The starting design was a 123-residue nanobody, modelled against the head-to-tail stopper protein from Actinomycetes with all three complementarity-determining regions (CDRs) and part of its framework in contact.

Target sequence: MTFPFPAGETVTVVRAPLVDDGYGNQARDWPAAARTPHDGCAVAQGSRGGEAFTGDRNAVLSDLQVFMRPGADVVATDRLEVRGRTYEVVGEPFDWSSPFTGVRFGTVVYCNRVEG

Starting binder sequence: EVQLLESGGGEVQPGGSLRLSCAASGFTIRYDAMSWYRQAPGKQREWVSTILATGVAMYAESVKGRFTISRDNAKNTLYLQMSSLRAEDTAVYYCAKLIPRKRGSPGQPSDYWGQGTLVTVKP

Co-folded model of the target and the binder:
């Protein structure tokens, strides 16, 4: 098994720090976000706007599916930059592994486009 | 309900070829990562190949260059074209629809599996 994918593309994880919003609450400071490129990713269209039919109760509806290396440092509150556009993570990143052999194929991140 | 039905297995001579099929129902194969696994007698089930929704294919090193995974979205069917077959390729081959696993969470759902199709490469 080969990771990262040799013909993959770069996906940038964008992680904003929490800051005081001036009213006693915390907010994400997106202009100050750290940006971490991840090479060798694969990107697929998600099922949110497609002709998908599913009897799979575990299916995640999203604009994109992003496949990253095993153990990729990405969390649910991150955004992703893909092909010059910004996406927000839907739910939590998932591991993609074999239950029989313990082989880890990668991290799957479902995400939706952020308008603007 | 998700169902996967493998076919195309059989006996072949070393160096021969076979094409396996996996007919999927209950979901649209286009949006999923689909895999082939195999299990030889007395061994653990091992990963063979995966195709992502993008069409990007990955292969175990032992089959790279000899096997080709593909799908026909219109027929909702996954394929494994096997060539240059060897005795060590003898196994029951399984089609799988992978479910991504939540990190560190108990009670995660299992992948969906077919019943398998037997490939025997004669010594």

Residues are numbered sequentially along each chain, without an antibody scheme. CDR1 lay along the target loop from Gly46 to Gly55, while CDR2 covered the target's aromatic Phe5, Phe67 and Trp96. CDR3 followed the target strand around Asp95 and also reached Asp56, and the framework rested against target Pro99 and Phe100. All structures and binding changes were computed, and none was measured experimentally.

## Step 1: Ala33→Ile + Val56→Asn

In the binder, Ala33 of CDR1 rested on target Trp96, while Val56 of CDR2 had no stable partner. After both substitutions, the binder showed a large predicted gain in affinity and became the running best. Ile33 reached target Phe67 as well as Trp96, and Asn56 met target Phe5. The larger aliphatic side chain plausibly filled space between the rings, although neither substitution was tested alone.

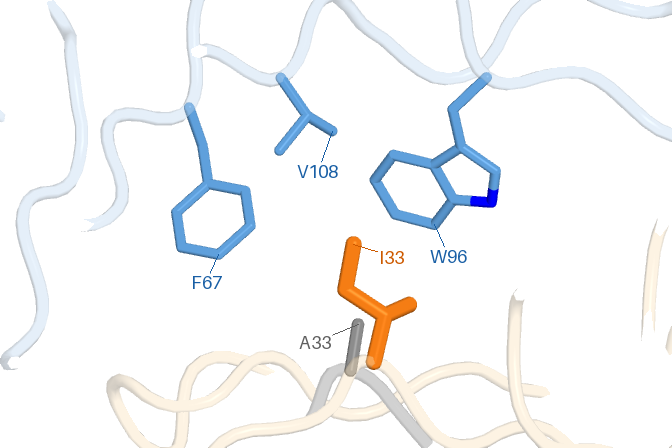
Ala33→Ile beside target Phe67, Trp96 and Val108, with the old side chain gray, the new one orange and target residues blue. In every panel, a dashed line is a polar contact in that particular model; the text goes by what most predictions agree on, which may be fewer bonds.

## Step 2: Asp111→Tyr

Asp111 of CDR3 only grazed target Pro99. With tyrosine there, the predicted interaction was essentially unaffected, and the running best was retained. The ring lay against Pro99, but this contact apparently added little.

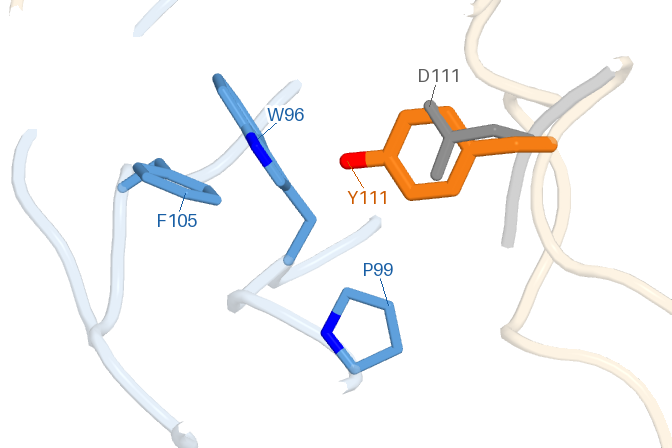
Asp111→Tyr with target Trp96, Pro99 and Phe105.

## Step 3: Met58→Val + Arg101→Met

Binder Met58 lay against target Trp96 and Phe105, while binder Arg101 brushed target Phe94 and Ser97. Under this pair, predicted binding was far worse. Both replacements made only glancing contacts. Valine may have lacked methionine's reach, though removing the arginine could also have contributed.

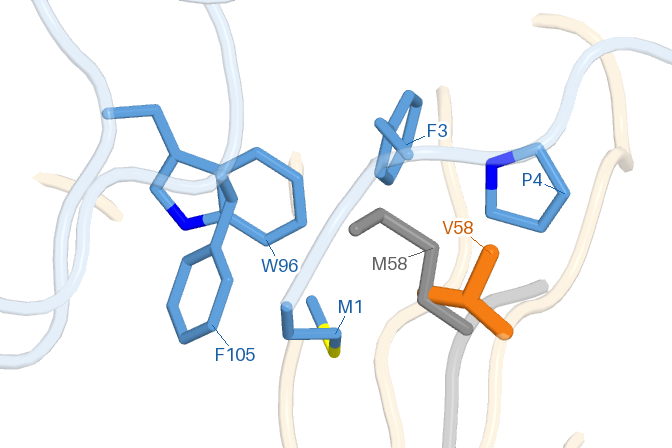
Met58→Val with target Met1, Phe3, Pro4, Trp96 and Phe105.

## Step 4: Thr54→Ser

Thr54 of CDR2 sat against target Ala42, Val43, Ala44 and Phe67. The result was improved predicted binding, and serine was carried forward in the running best. Ser54 touched the same residues only lightly, while binder Met58 exchanged target Trp96 for Phe5. Removing a methyl group may have eased crowding, but the contacts alone did not explain the gain.

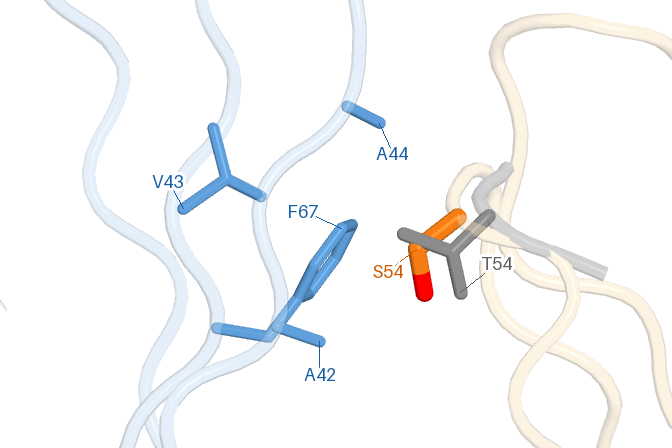
Thr54→Ser with target Ala42, Val43, Ala44 and Phe67.

## Step 5: Pro100→Trp

Pro100 of CDR3 nestled against target Phe94 and Val108. Tryptophan weakened modelled binding. It kept only Phe94, and binder Leu52 lost target Trp96, suggesting that a compact, rigid residue fitted this surface better than a bulky indole.

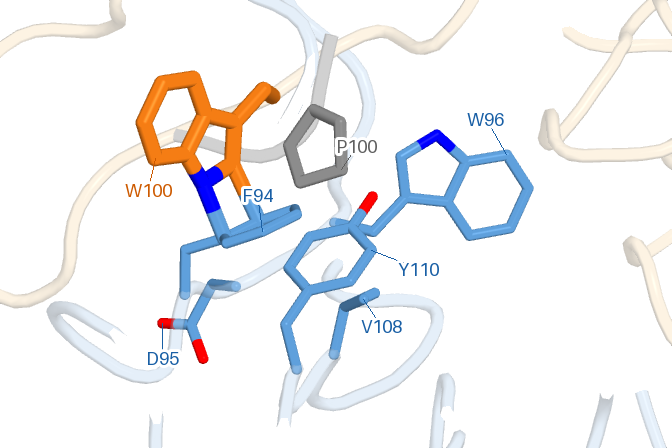
Pro100→Trp with target Phe94, Trp96, Val108 and Tyr110.

## Step 6: Arg103→Pro

Arg103 of CDR3 formed a salt bridge with target Asp95, lay along Pro93, and hydrogen-bonded to target Thr107 and the backbone of Ala72 and Val74. Proline appeared to impair predicted binding severely. It touched only target Phe94, and the binder shifted, loosening CDR1. The lost polar network was a likely cause, perhaps compounded by proline's constrained backbone.

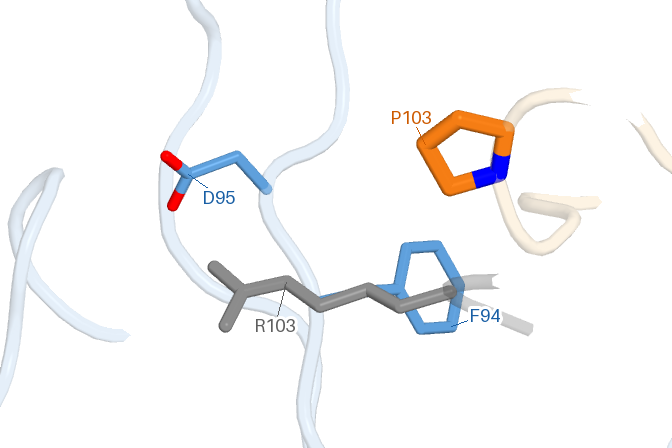
Arg103→Pro with target Phe94 and Asp95, the old binder superimposed on the new pose.

## Step 7: Ser54→Thr + Arg103→Ser

Binder Ser54 skimmed the target strand around Val43, while binder Arg103 held its network around target Asp95. After these substitutions, computed affinity fell far below the running best. Thr54 regained its earlier packing, but Ser103 merely grazed target Gly91. Both probably contributed, since threonine had already fared worse than serine and Ser103 was too short to replace arginine's bonds.

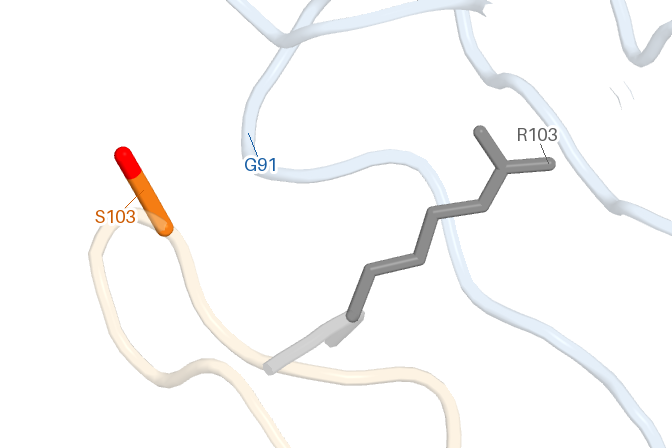
Arg103→Ser with target Gly91, the old binder superimposed on the new pose.

## Step 8: Ile33→Pro + Asn56→Val

Binder Ile33 contacted target Phe67 and Trp96, and binder Asn56 contacted target Phe5. In this variant, the predicted interaction was strongly disfavoured. Both replacements kept those partners, so direct contacts offered little explanation. Proline may have strained the backbone, but its effect was inseparable from valine's.

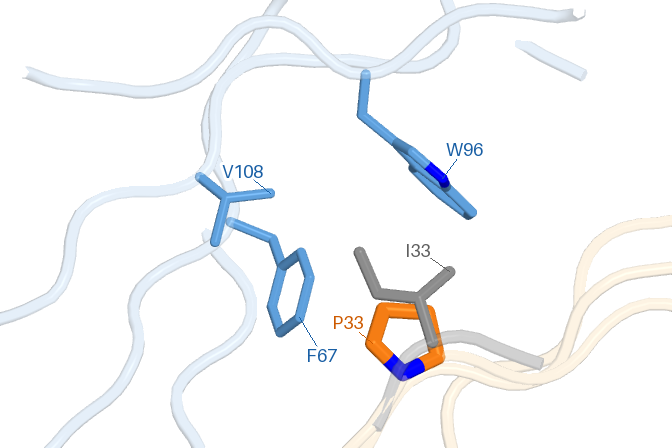
Ile33→Pro with target Phe67, Trp96 and Val108.

## Step 9: Gly26→Phe + Ala53→Asn

Gly26 of CDR1 shared a backbone hydrogen bond with target Gly55, and Ala53 of CDR2 touched target Phe67. Under the pair, modelled binding was worse. Those contacts survived, while Phe26 added target Phe53, and Asn53 added target Ala44 and a hydrogen bond to Gln65. However, binder Arg101 lost its backbone bond to target Asp95, so the additions may have come at CDR3's expense.

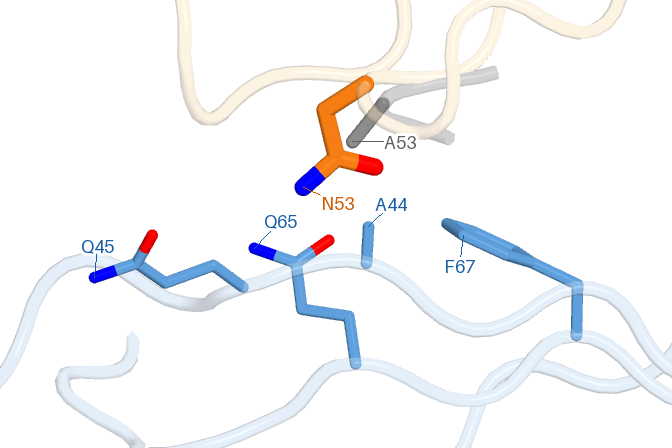
Ala53→Asn with target Ala44, Gln45, Gln65 and Phe67.

## Step 10: Ile99→Leu + Arg103→Tyr

Within CDR3, Ile99 touched target Asn58 and Arg103 paired with target Asp95. The outcome was much poorer predicted binding. Leu99 kept Asn58, whereas Tyr103 lay against target Asp95 and Arg104 without arginine's polar bonds, making it the likelier, though unproven, cause.

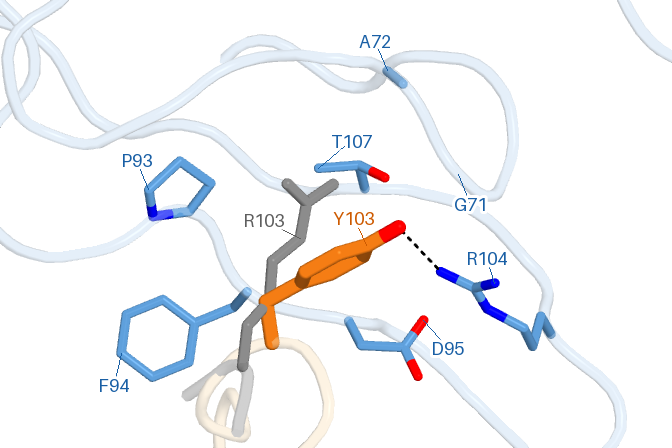
Arg103→Tyr with target Ala72, Pro93, Asp95, Arg104 and Thr107.

## Step 11: Asn56→Val + Ala57→Ile

In CDR2, Asn56 rested on target Phe5, and Ala57 brushed target Met1 and Phe5. Together the substitutions weakened predicted binding. Val56 kept Phe5, Ile57 found no lasting partner, and binder Ile33 lost target Phe67. The added hydrophobic bulk seemingly rearranged the packing without improving it.

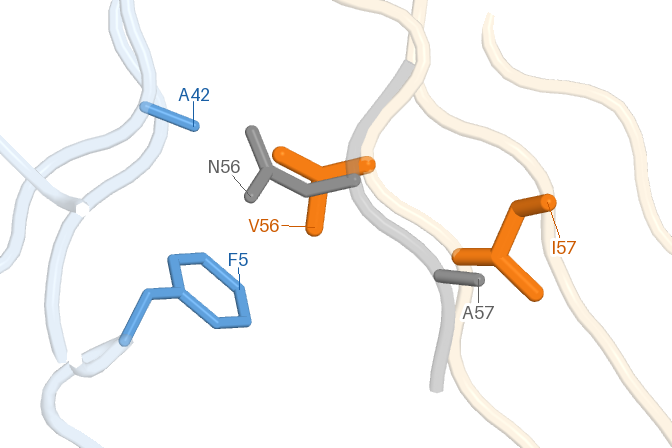
Asn56→Val + Ala57→Ile with target Phe5 and Ala42.

## Step 12: Met58→Gly + Arg103→Leu

Binder Met58 now contacted target Met1, Thr2, Phe5 and Phe105, while binder Arg103 bridged to target Asp95. This combination appeared to impair computed binding. Gly58 scarcely reached target Phe3 and Pro4, and Leu103 touched Asp95 without complementing its charge. Lost packing and lost polar bonds could each have mattered.

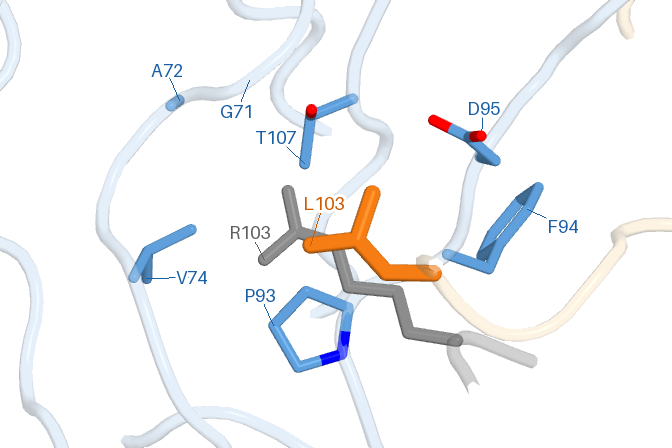
Arg103→Leu with target Ala72, Val74, Pro93, Asp95 and Thr107.

## Step 13: Asn56→Ile + Gln108→Gly

Binder Asn56 adjoined target Phe5, whereas Gln108 of CDR3 had no persistent contact. After both substitutions, the binder showed a predicted loss in affinity relative to the running best. Ile56 still met Phe5 and Gly108 remained unengaged, but binder Pro100 and Lys102 lost contacts. Either reduced polarity in CDR2 or a more flexible CDR3 might have been responsible.

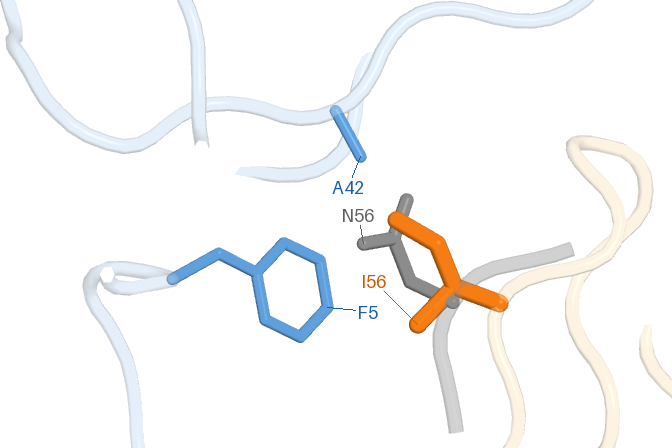
Asn56→Ile with target Phe5 and Ala42.

## Step 14: Lys97→Phe

Lys97 of CDR3 formed a salt bridge with target Asp56. With phenylalanine, the modelled interaction was disfavoured. The ring lay against target Arg57 instead, which probably could not compensate for the missing charge pair.

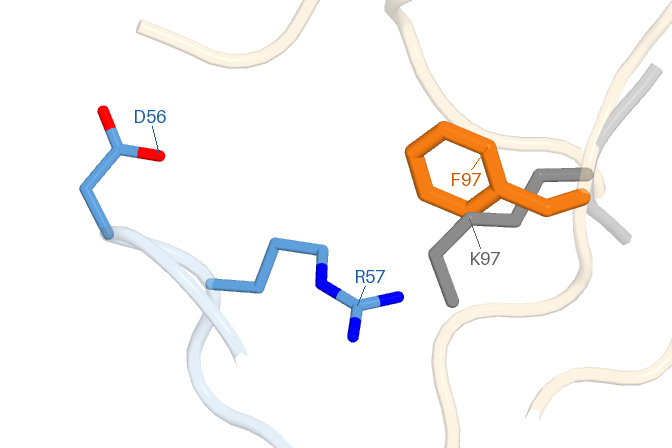
Lys97→Phe with target Asp56 and Arg57.

## Step 15: Met58→Tyr

Binder Met58 lay against the target's N-terminal residues and Phe105. Under this substitution, predicted binding was worse. Tyr58 contacted target Phe3, Phe5 and Trp96 but gave up Met1, Thr2 and Phe105. A long, flexible side chain seemed to suit this site better than a rigid ring, consistent with the valine and glycine variants.

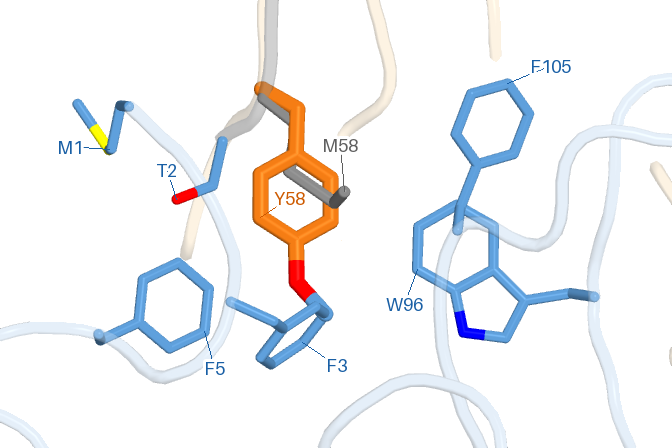
Met58→Tyr with target Met1, Thr2, Phe3, Phe5, Trp96 and Phe105.

## Step 16: Arg103→Met

Binder Arg103 linked target Asp95, Thr107 and the backbone of Ala72 and Val74. Methionine alone gave much poorer predicted binding. It made no stable target contact despite being long and flexible, which pointed to arginine's charged, hydrogen-bonding guanidinium group as the important feature.

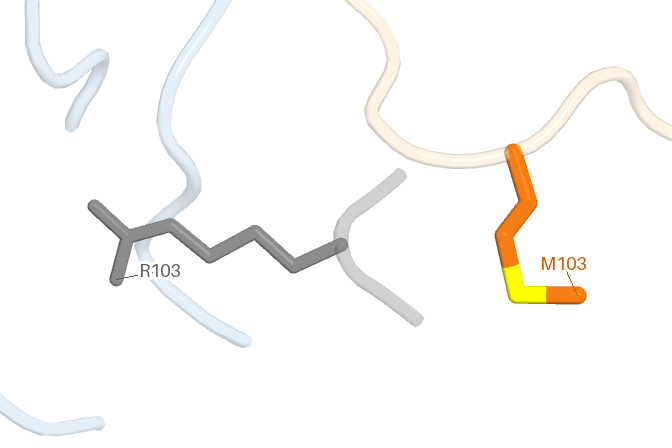
Arg103→Met, the old binder superimposed on the new pose, with no target residue near enough to draw.

## Step 17: Tyr31→Asn + Asn56→Tyr

Tyr31 of CDR1 covered target Gln45, Gly46 and Ser47, its backbone hydrogen-bonding to target Gln65, while binder Asn56 touched target Phe5. The pair greatly weakened predicted binding. The binder could not be placed reliably, so neither new contacts nor a cause could be assigned.

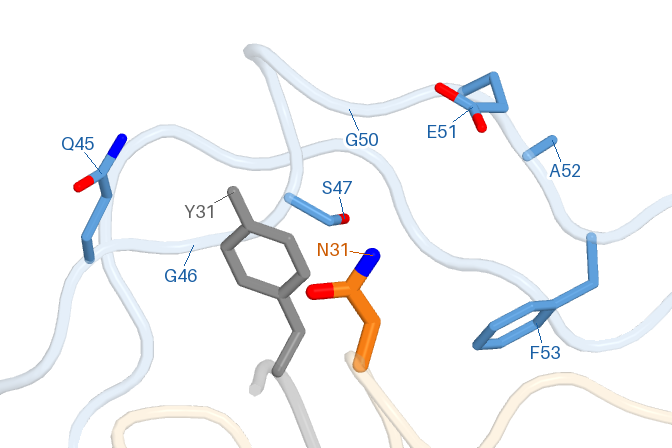
Tyr31→Asn with target Gln45, Gly46, Ser47 and Gly50 to Phe53.

## The resulting design and the target's preferences

The best design was that of step 4, carrying Ala33→Ile + Thr54→Ser + Val56→Asn. Its interface was modelled with confidence, and it was predicted to bind far better than the start.

Final binder sequence: EVQLLESGGGEVQPGGSLRLSCAASGFTIRYDIMSWYRQAPGKQREWVSTILASGNAMYAESVKGRFTISRDNAKNTLYLQMSSLRAEDTAVYYCAKLIPRKRGSPGQPSDYWGQGTLVTVKP

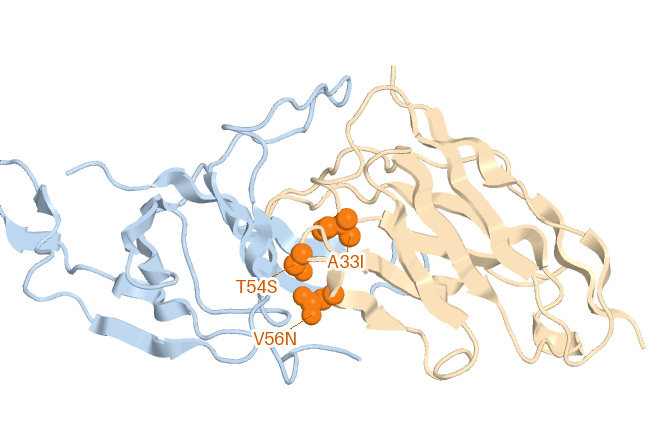
The final complex, with the target pale blue, the binder pale orange and side chains differing from the start as orange spheres.

The predictions favoured a binder with two positive anchors in CDR3: Arg103 for target Asp95 and nearby hydrogen-bond acceptors, and Lys97 for target Asp56. Against the target's aromatic surface they favoured nonpolar side chains of moderate size, namely Ile33, flexible Met58 and compact Pro100. In CDR2 they also preferred small Ser54 and polar Asn56, while CDR1 retained aromatic Tyr31 against the target loop. The evidence for binder positions 31, 33 and 56 came only from paired substitutions.

The predictions argued against neutralising either anchor, placing large rings at binder positions 58 or 100 and, less certainly, introducing proline at 33 or hydrophobic residues at 56. New contacts generally brought no predicted benefit when they displaced those already made by CDR3.